Side-chain swaps in a nanobody against a Tannerella serpentiformis protein

The target is a secretion system C-terminal sorting domain-containing protein from Tannerella serpentiformis: MLRGASEDQIDQTAPQLEAASIRVWAHEGVLYIESDRRTRAEVYTRSGALYKRIDVAEGQTREPLAEGFYVVVIDGKTHKVVVK

The starting binder is a 118-residue nanobody: QVQLVETGGGLVQAGGSLRLSCATSGFTGIPILTGWYRQAPGKERELVASISRSGNINYADSVKGRFTISRDNAKNTISLEMNSLKPDDTAVYYCNIRIISFDFIENWGQGTQVTVSS

Computed backbone of the complex, before any changes:
């Protein structure tokens, strides 16, 4: 029986403050936003028009959207999504 | 061709102030997102402040109350007023815009160094 040489030995604890973590995706007609904090998102259409503002709670937010291409702006970042 | 030029960086003592400016050209309309980002040695580039096309402003927690972003759409300039500077604010500051297209286009300037001495 062989075990890996590095073992499952644990690294040392590094004090790493978690920066805001926001994930944005779409699935089956629904836009999902996972956030570790309360914030606000803006959804823009392909033409650049503001389509929707979403209040984003800590945790998962679900927003049904019509099929199309969107750009979601949240916390100073942009995310391209395609809703099918 | 989109061009972005940052100015206003320099050396300043802690507690001091600087105003950064970003001249932009080579596009039409108002970008979907416009902002200032910074990168200190050994760290990842992080958001400092942004303004969306609709005017929504976002600040990093570390700069709230000390920094103010503004946008002049007539002059195509983006400014960052930085007050009560701390040594931890030392970084290269970049301006950035995002423009909607078939292929999403991200544009960065060359950056301006801000150094805050204690």

The site is a patch of target strands carrying Glu42, Tyr44, Arg53, Val71, Val73, Lys77, Thr78 and Lys80, bordered by loops at Arg46 to Gly48 and Asp75 to Gly76. The binder lays CDR1 across the middle, with CDR2 toward Glu42 and CDR3 toward Lys80. Numbering is sequential along each chain and follows no antibody scheme. All structures and binding outcomes here are computer predictions, not measurements. Each trial alters the working design, the best so far, and is compared with it.

Trial 1 is N58S, and predicted binding is unchanged. Asn58 in CDR2 rests against the target's Asp75, while the shorter serine only grazes Asp75 and Gly76. That contact seems to be worth little, and the starting sequence remains the working design.

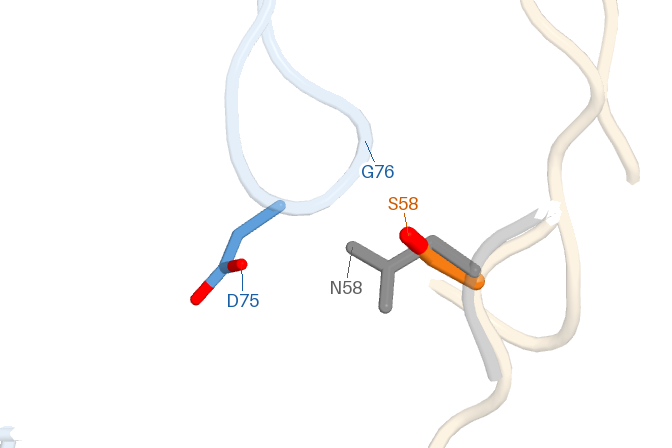
N58S beside target Asp75 and Gly76, with the old side chain gray, the new one orange and target residues blue. These views use one predicted model apiece and draw its polar contacts as dashes; the text goes by what most predictions agree on, which may be fewer bonds.

Trial 2, I100V/F102S, scores level with the working design and is not kept. In CDR3, Val100 preserves the isoleucine's contact with target Val71 and also meets Arg46. Neither phenylalanine nor serine at 102 engages the target consistently, so the ring appears dispensable.

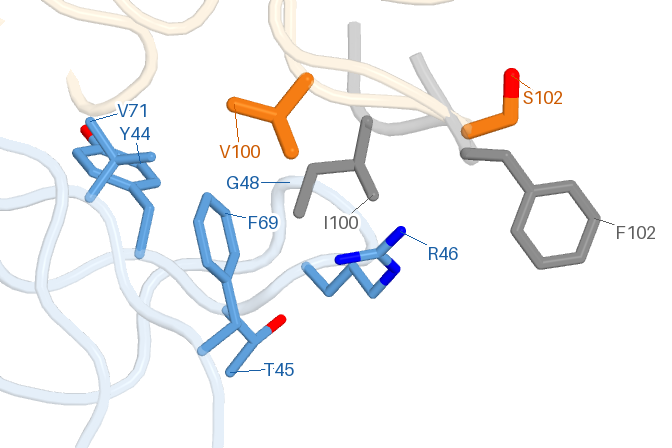
I100V/F102S with target Tyr44, Arg46, Gly48 and Val71.

In trial 3, L33I reduces predicted binding. Leu33 of CDR1 lies across the target's Val73, Gly76, Lys77 and Thr78, but isoleucine reaches only Gly76. The hydrogen bond from the binder's framework Tyr37 to the Gly76 backbone also goes. The two side chains are equally large and greasy, so shape is the likely problem: isoleucine branches closer to the backbone.

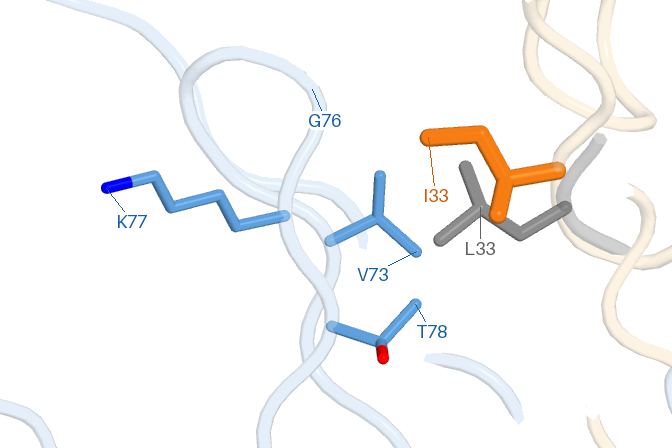
L33I with target Val73, Gly76, Lys77 and Thr78.

With R53L/N56R in trial 4, computed binding goes down. Leucine at binder position 53 still leans on target Tyr44 but cannot make the arginine's hydrogen bond to the Gly48 backbone. Asn56 only brushes target Glu42, whereas Arg56 comes up against target Arg40, putting positive charges together. The binder's Ile30 picks up Gly48 and its Leu47 leaves Gly76. Charge repulsion is a plausible cost, though the swaps are not separated.

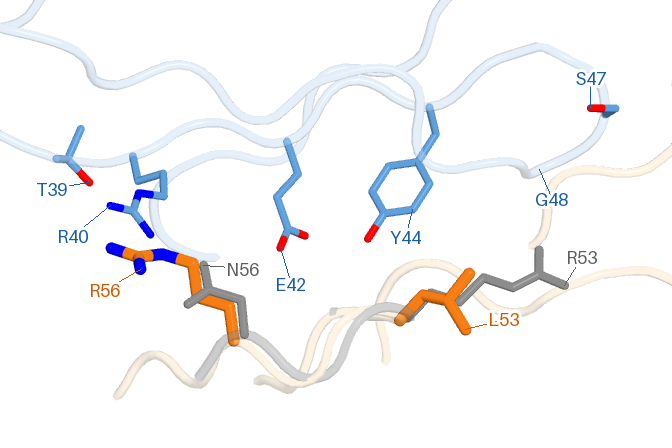
R53L/N56R with target Arg40, Glu42, Tyr44 and Gly48.

Trial 5 makes I32H/N56R, which scores far below the working design. The complex has no dependable pose, so there are no new contacts to read. Ile32 in CDR1 normally sits against target Tyr44, and a polar histidine may suit that spot poorly, but Arg56 is a suspect too.

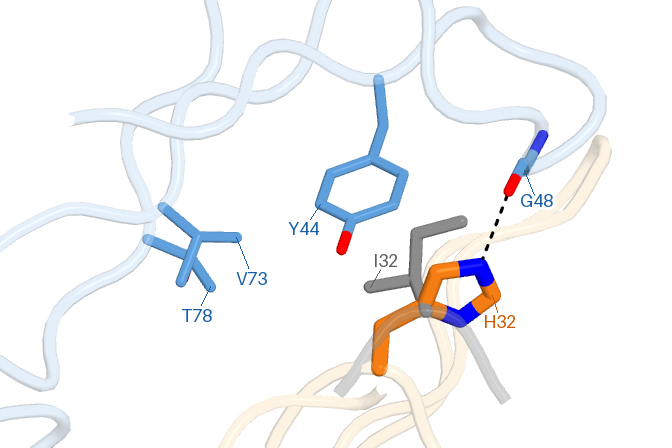
I32H with target Tyr44, Gly48, Val73 and Thr78.

L33I/I100A, in trial 6, is predicted to diminish binding sharply. Ile33 again touches only target Gly76, and the Tyr37 hydrogen bond again disappears. Ala100 gives up target Val71 and merely skims the Arg46 to Gly48 loop, although the binder's Phe102 now meets Arg46. The drop exceeds that for L33I alone, suggesting that position 100 needs more hydrophobic bulk than a methyl group.

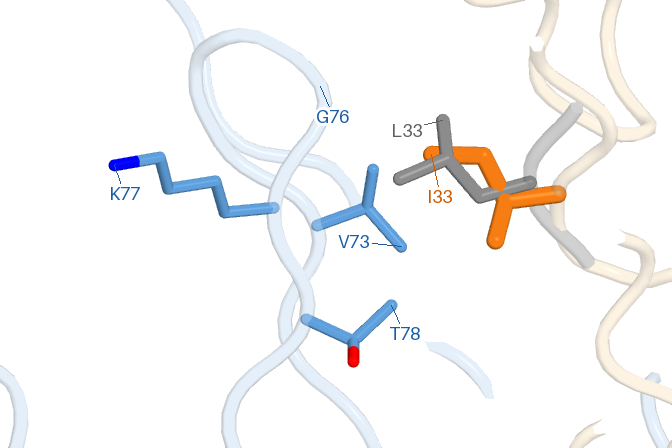
L33I with target Val73, Gly76, Lys77 and Thr78.

Trial 7 brings S50Y/R98H, with no real change in computed binding. Ser50 in CDR2 hardly reaches target Gly76, while tyrosine covers both Asp75 and Gly76. In CDR3, His98 packs against and hydrogen-bonds to target Thr78, as the arginine does. The pose shifts and the binder's Leu47 loses Gly76, perhaps offsetting the added contact. Neither swap is carried forward.

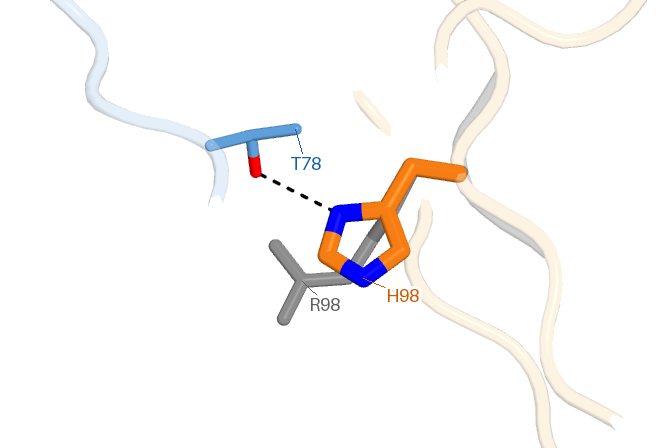
R98H with target Thr78.

Trial 8 is L33F, expected to be a much weaker binder. No convincing placement emerges for it. The rigid ring is probably too bulky for the space leucine fills between target Val73 and Thr78, and with isoleucine also falling short, hydrophobicity alone does not seem enough here.

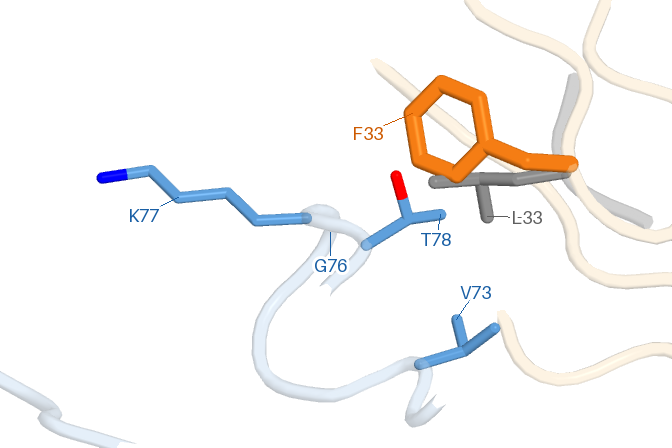
L33F with target Val73, Gly76, Lys77 and Thr78.

In trial 9, R53L/S54G leaves predicted binding about where it was. Leu53 again keeps target Tyr44 and drops the bond to Gly48. Glycine loses the hydrogen bond from Ser54 to target Glu42, but its backbone still bonds to Tyr44 and now also to the target's Arg53. The binder's Tyr37 lets go of Gly76. That Leu53 is tolerated here points toward Arg56 as the trouble in trial 4, unless glycine is compensating. The working design stays as it is.

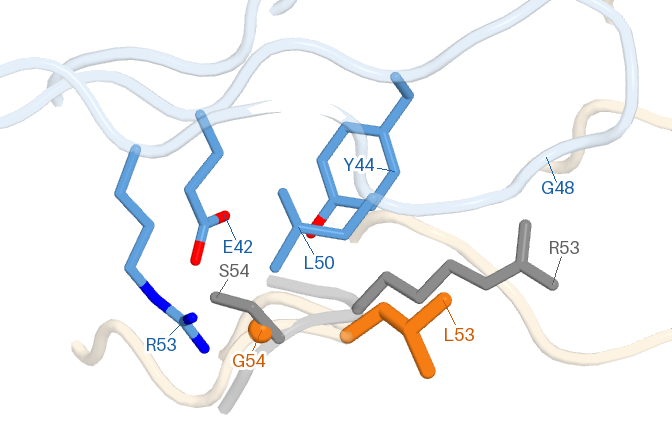
R53L/S54G with target Glu42, Tyr44, Gly48 and Arg53, the old binder laid onto the new pose.

Computed binding falls steeply in trial 10, with I32Y/S54N. The variant cannot be placed reliably on the target. Both swaps enlarge residues that meet target Tyr44 and give them polar ends, so crowding is a reasonable guess, but either could be responsible.

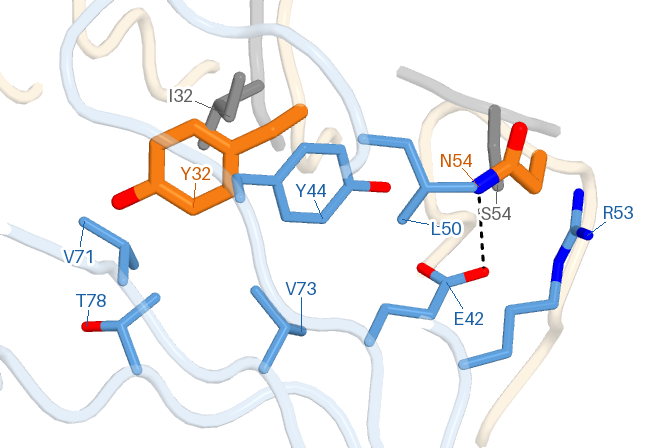
I32Y/S54N with target Glu42, Tyr44, Val71 and Val73.

Trial 11, R98I/I100L, scores about the same as the working design and is set aside. Ile98 still lies against target Thr78 without the hydrogen bond, and Leu100 trades target Val71 for Arg46. Both positions seem to allow some latitude, and a positive charge at 98 appears unnecessary.

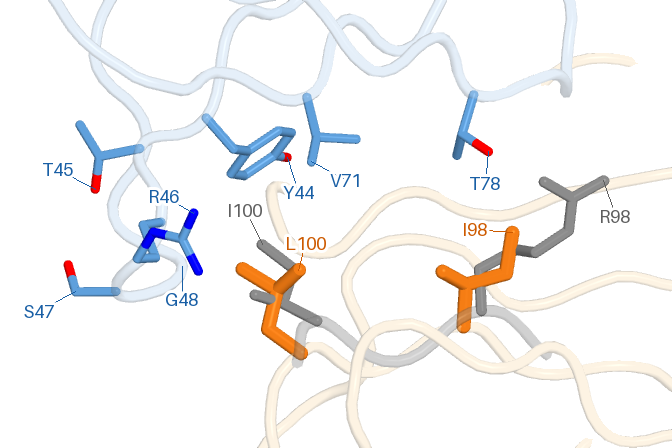
R98I/I100L with target Arg46, Val71 and Thr78.

For I32P/N58L in trial 12, predicted binding is greatly reduced. The binding mode is too uncertain to say what replaces the contacts with target Tyr44 and Asp75. Proline could distort CDR1 right beside Leu33. Three different replacements of Ile32 have now fared badly, although each had a companion swap.

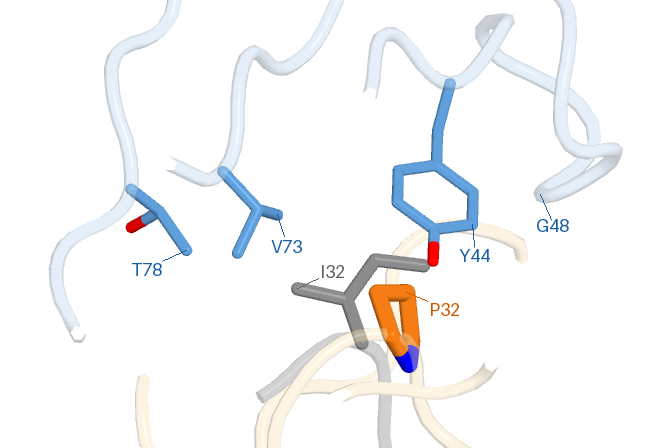
I32P with target Tyr44, Gly48, Val73 and Thr78.

Trial 13 makes S54R, and computed binding drops heavily, leaving no trustworthy pose. Arginine might look like a partner for target Glu42, but the serine sits close in against Glu42 and Tyr44, with the target's own Arg53 nearby. A long, positive side chain probably finds too little room and an unwelcome neighbour.

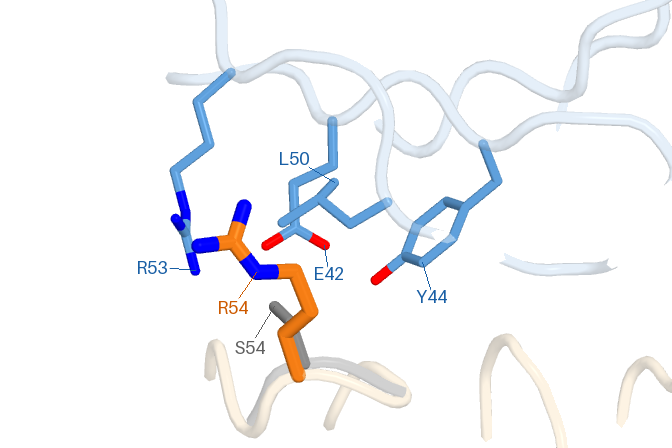
S54R with target Glu42, Tyr44, Leu50 and Arg53, the variant laid onto the earlier design's pose.

S54W/F104W, in trial 14, scores far below the working design. Trp54 exchanges the serine's hydrogen bonds for packing against target Tyr44 and Leu50. In CDR3, Trp104 touches target Val71 and Lys80, where phenylalanine touched Thr78 and Lys80. The binder shifts, breaking its contacts from Leu33 to Val73, Tyr37 to Gly76 and Arg98 to Thr78. One or both large rings seem to win local contact by unseating the centre.

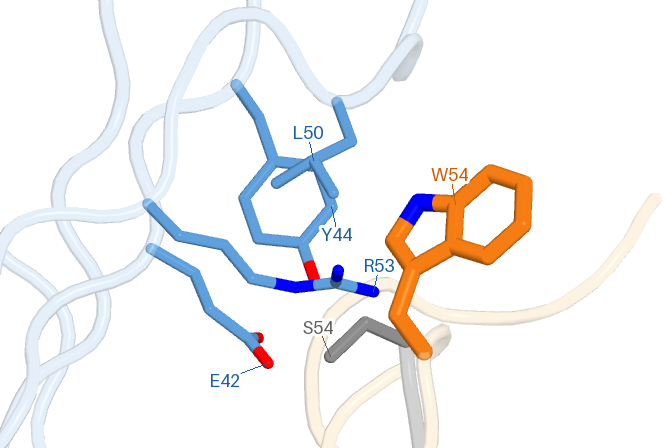
S54W with target Glu42, Tyr44, Leu50 and Arg53, the old binder laid onto the new pose.

In trial 15, I30V/F102G improves predicted binding. Neither original side chain has a lasting hold on the target. Now Val30 in CDR1 settles against target Gly48 and the backbone of Gly102 hydrogen-bonds to target Arg46, while the binder's Leu47 parts from Gly76. Smaller residues may let both loops approach this edge of the site, though the credit cannot be divided. This becomes the working design.

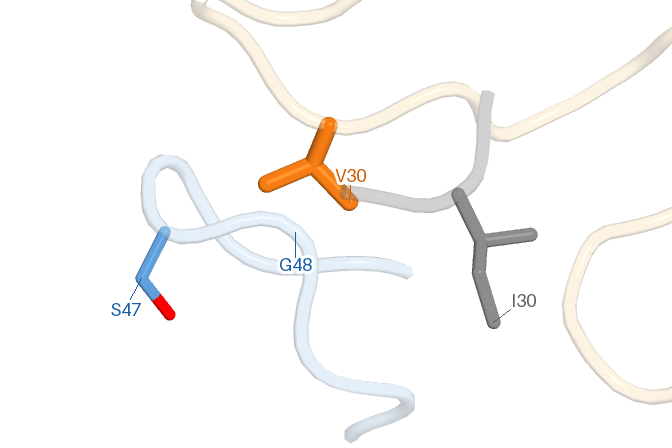
I30V with target Ser47 and Gly48, the old binder laid onto the new pose.

Trial 16 is S54V, and computed binding goes up. Valine gives up the serine's hydrogen bonds to target Glu42 and Tyr44 and instead packs against Glu42 and the target's Arg53, presumably along their carbon stems. The binder's Ile32 gains Val73 and Gly102 bonds backbone to backbone with Arg46, although Val30 slips off Gly48. A compact nonpolar group apparently fills a space that arginine would overrun, and since glycine is tolerated, the serine hydroxyl was probably never essential. Val54 joins the working design.

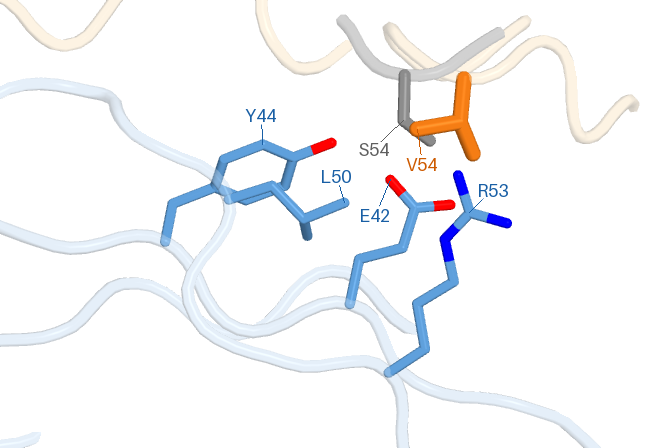
S54V with target Glu42, Tyr44, Leu50 and Arg53.

Trial 17 tries S50T/S52H, which is expected to bind far more weakly. It yields no credible pose. Ser52 in CDR2 hydrogen-bonds to target Glu42, and histidine may be too large to do so from the same place. Position 50 lies only lightly on Gly76 and accepted tyrosine earlier, so His52 is the likelier cause, though it is not tested alone.

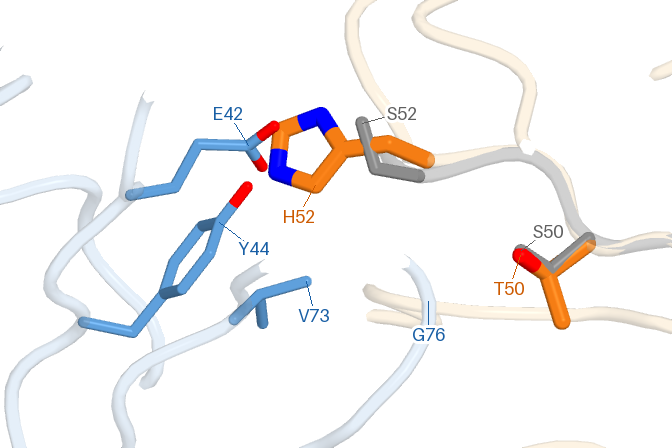
S50T/S52H with target Glu42, Tyr44, Val73 and Gly76, the variant laid onto the earlier design's pose.

With L33F/R98Y in trial 18, predicted binding is sharply reduced. Phe33 touches target Gly76 and Thr78 but loses Lys77, while Tyr98 keeps both the packing and the hydrogen bond to Thr78. The binder's Ile32 comes off Val71 and Val73, and Ile100 off Val71. New contacts from its Leu47 to Gly76 and Phe104 to Arg46 and Phe69 evidently do not compensate. Given trial 8, the ring at 33 is probably prying the hydrophobic centre apart.

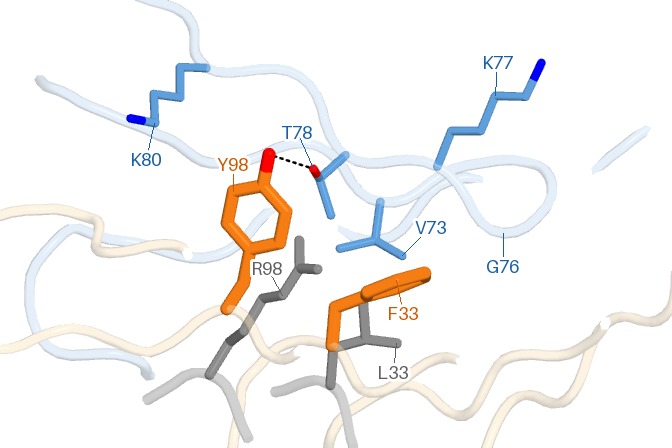
L33F/R98Y with target Val73, Gly76, Lys77, Thr78 and Lys80.

Trial 19, T34Q/F104L, is predicted to boost binding. Binder position 34 makes no sustained target contact with either side chain, and Leu104 covers the same Val71, Thr78 and Lys80 as the phenylalanine it replaces. The changes appear elsewhere: the binder's Asp103 forms a salt bridge with Lys80, Val30 returns to Gly48 and Leu33 regains Val73. The hydrogen bond from binder Arg53 to Gly48 is lost, as is the backbone-to-backbone pairing with Arg46, though the Gly102 backbone still bonds to that residue. The smaller leucine may let the binder seat better, but an indirect effect of Gln34 cannot be excluded. Both swaps are kept.

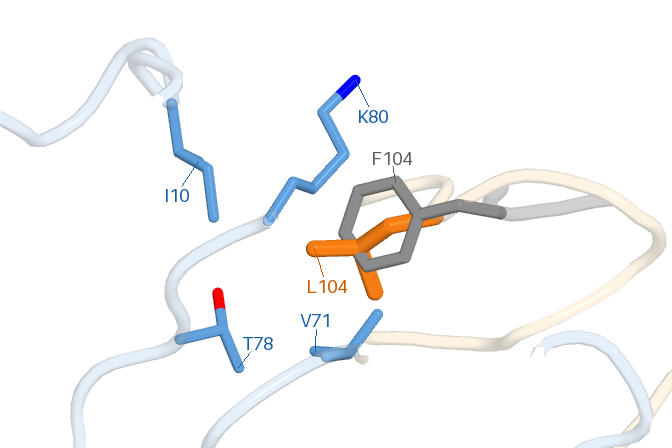
F104L with target Val71, Thr78 and Lys80.

The best design overall carries I30V/T34Q/S54V/F102G/F104L. It scores far above the starting nanobody in predicted binding, and its interface is modelled with confidence: QVQLVETGGGLVQAGGSLRLSCATSGFTGVPILQGWYRQAPGKERELVASISRVGNINYADSVKGRFTISRDNAKNTISLEMNSLKPDDTAVYYCNIRIISGDLIENWGQGTQVTVSS

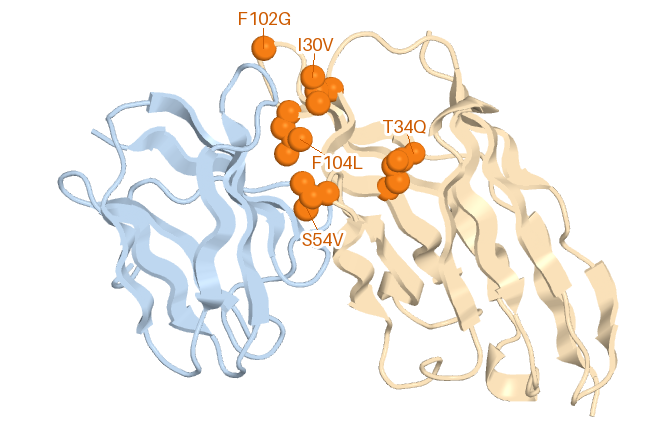
The final complex, with the target pale blue, the binder pale orange and side chains that differ from the start as orange spheres.

What the predictions favor against this target is a close-fitting aliphatic centre. Binder Ile32 covers target Tyr44, Val71 and Val73, and Leu33 spans Val73 and Gly76 to Thr78. Leucine at 33 has the clearest support, since isoleucine and phenylalanine each lower predicted binding on their own. Beside them, a medium hydrophobic residue at 100 and leucine at 104 complete the cover around Val71. Position 98 is more forgiving, as arginine, histidine and isoleucine all maintain contact with Thr78.

At the edges, the predictions favor small side chains and a few well-placed polar contacts: serine at 52 to bond with target Glu42, valine at 54 against Glu42 and the target's Arg53, valine at 30 and glycine at 102 along the Arg46 to Gly48 loop, and aspartate at 103 to pair with Lys80. They argue against a ring at 33 and a long or bulky residue at 54. With less certainty, because these swaps came in pairs, they also disfavor rings or proline at 32, histidine at 52, alanine at 100 and a positive charge at 56 facing target Arg40.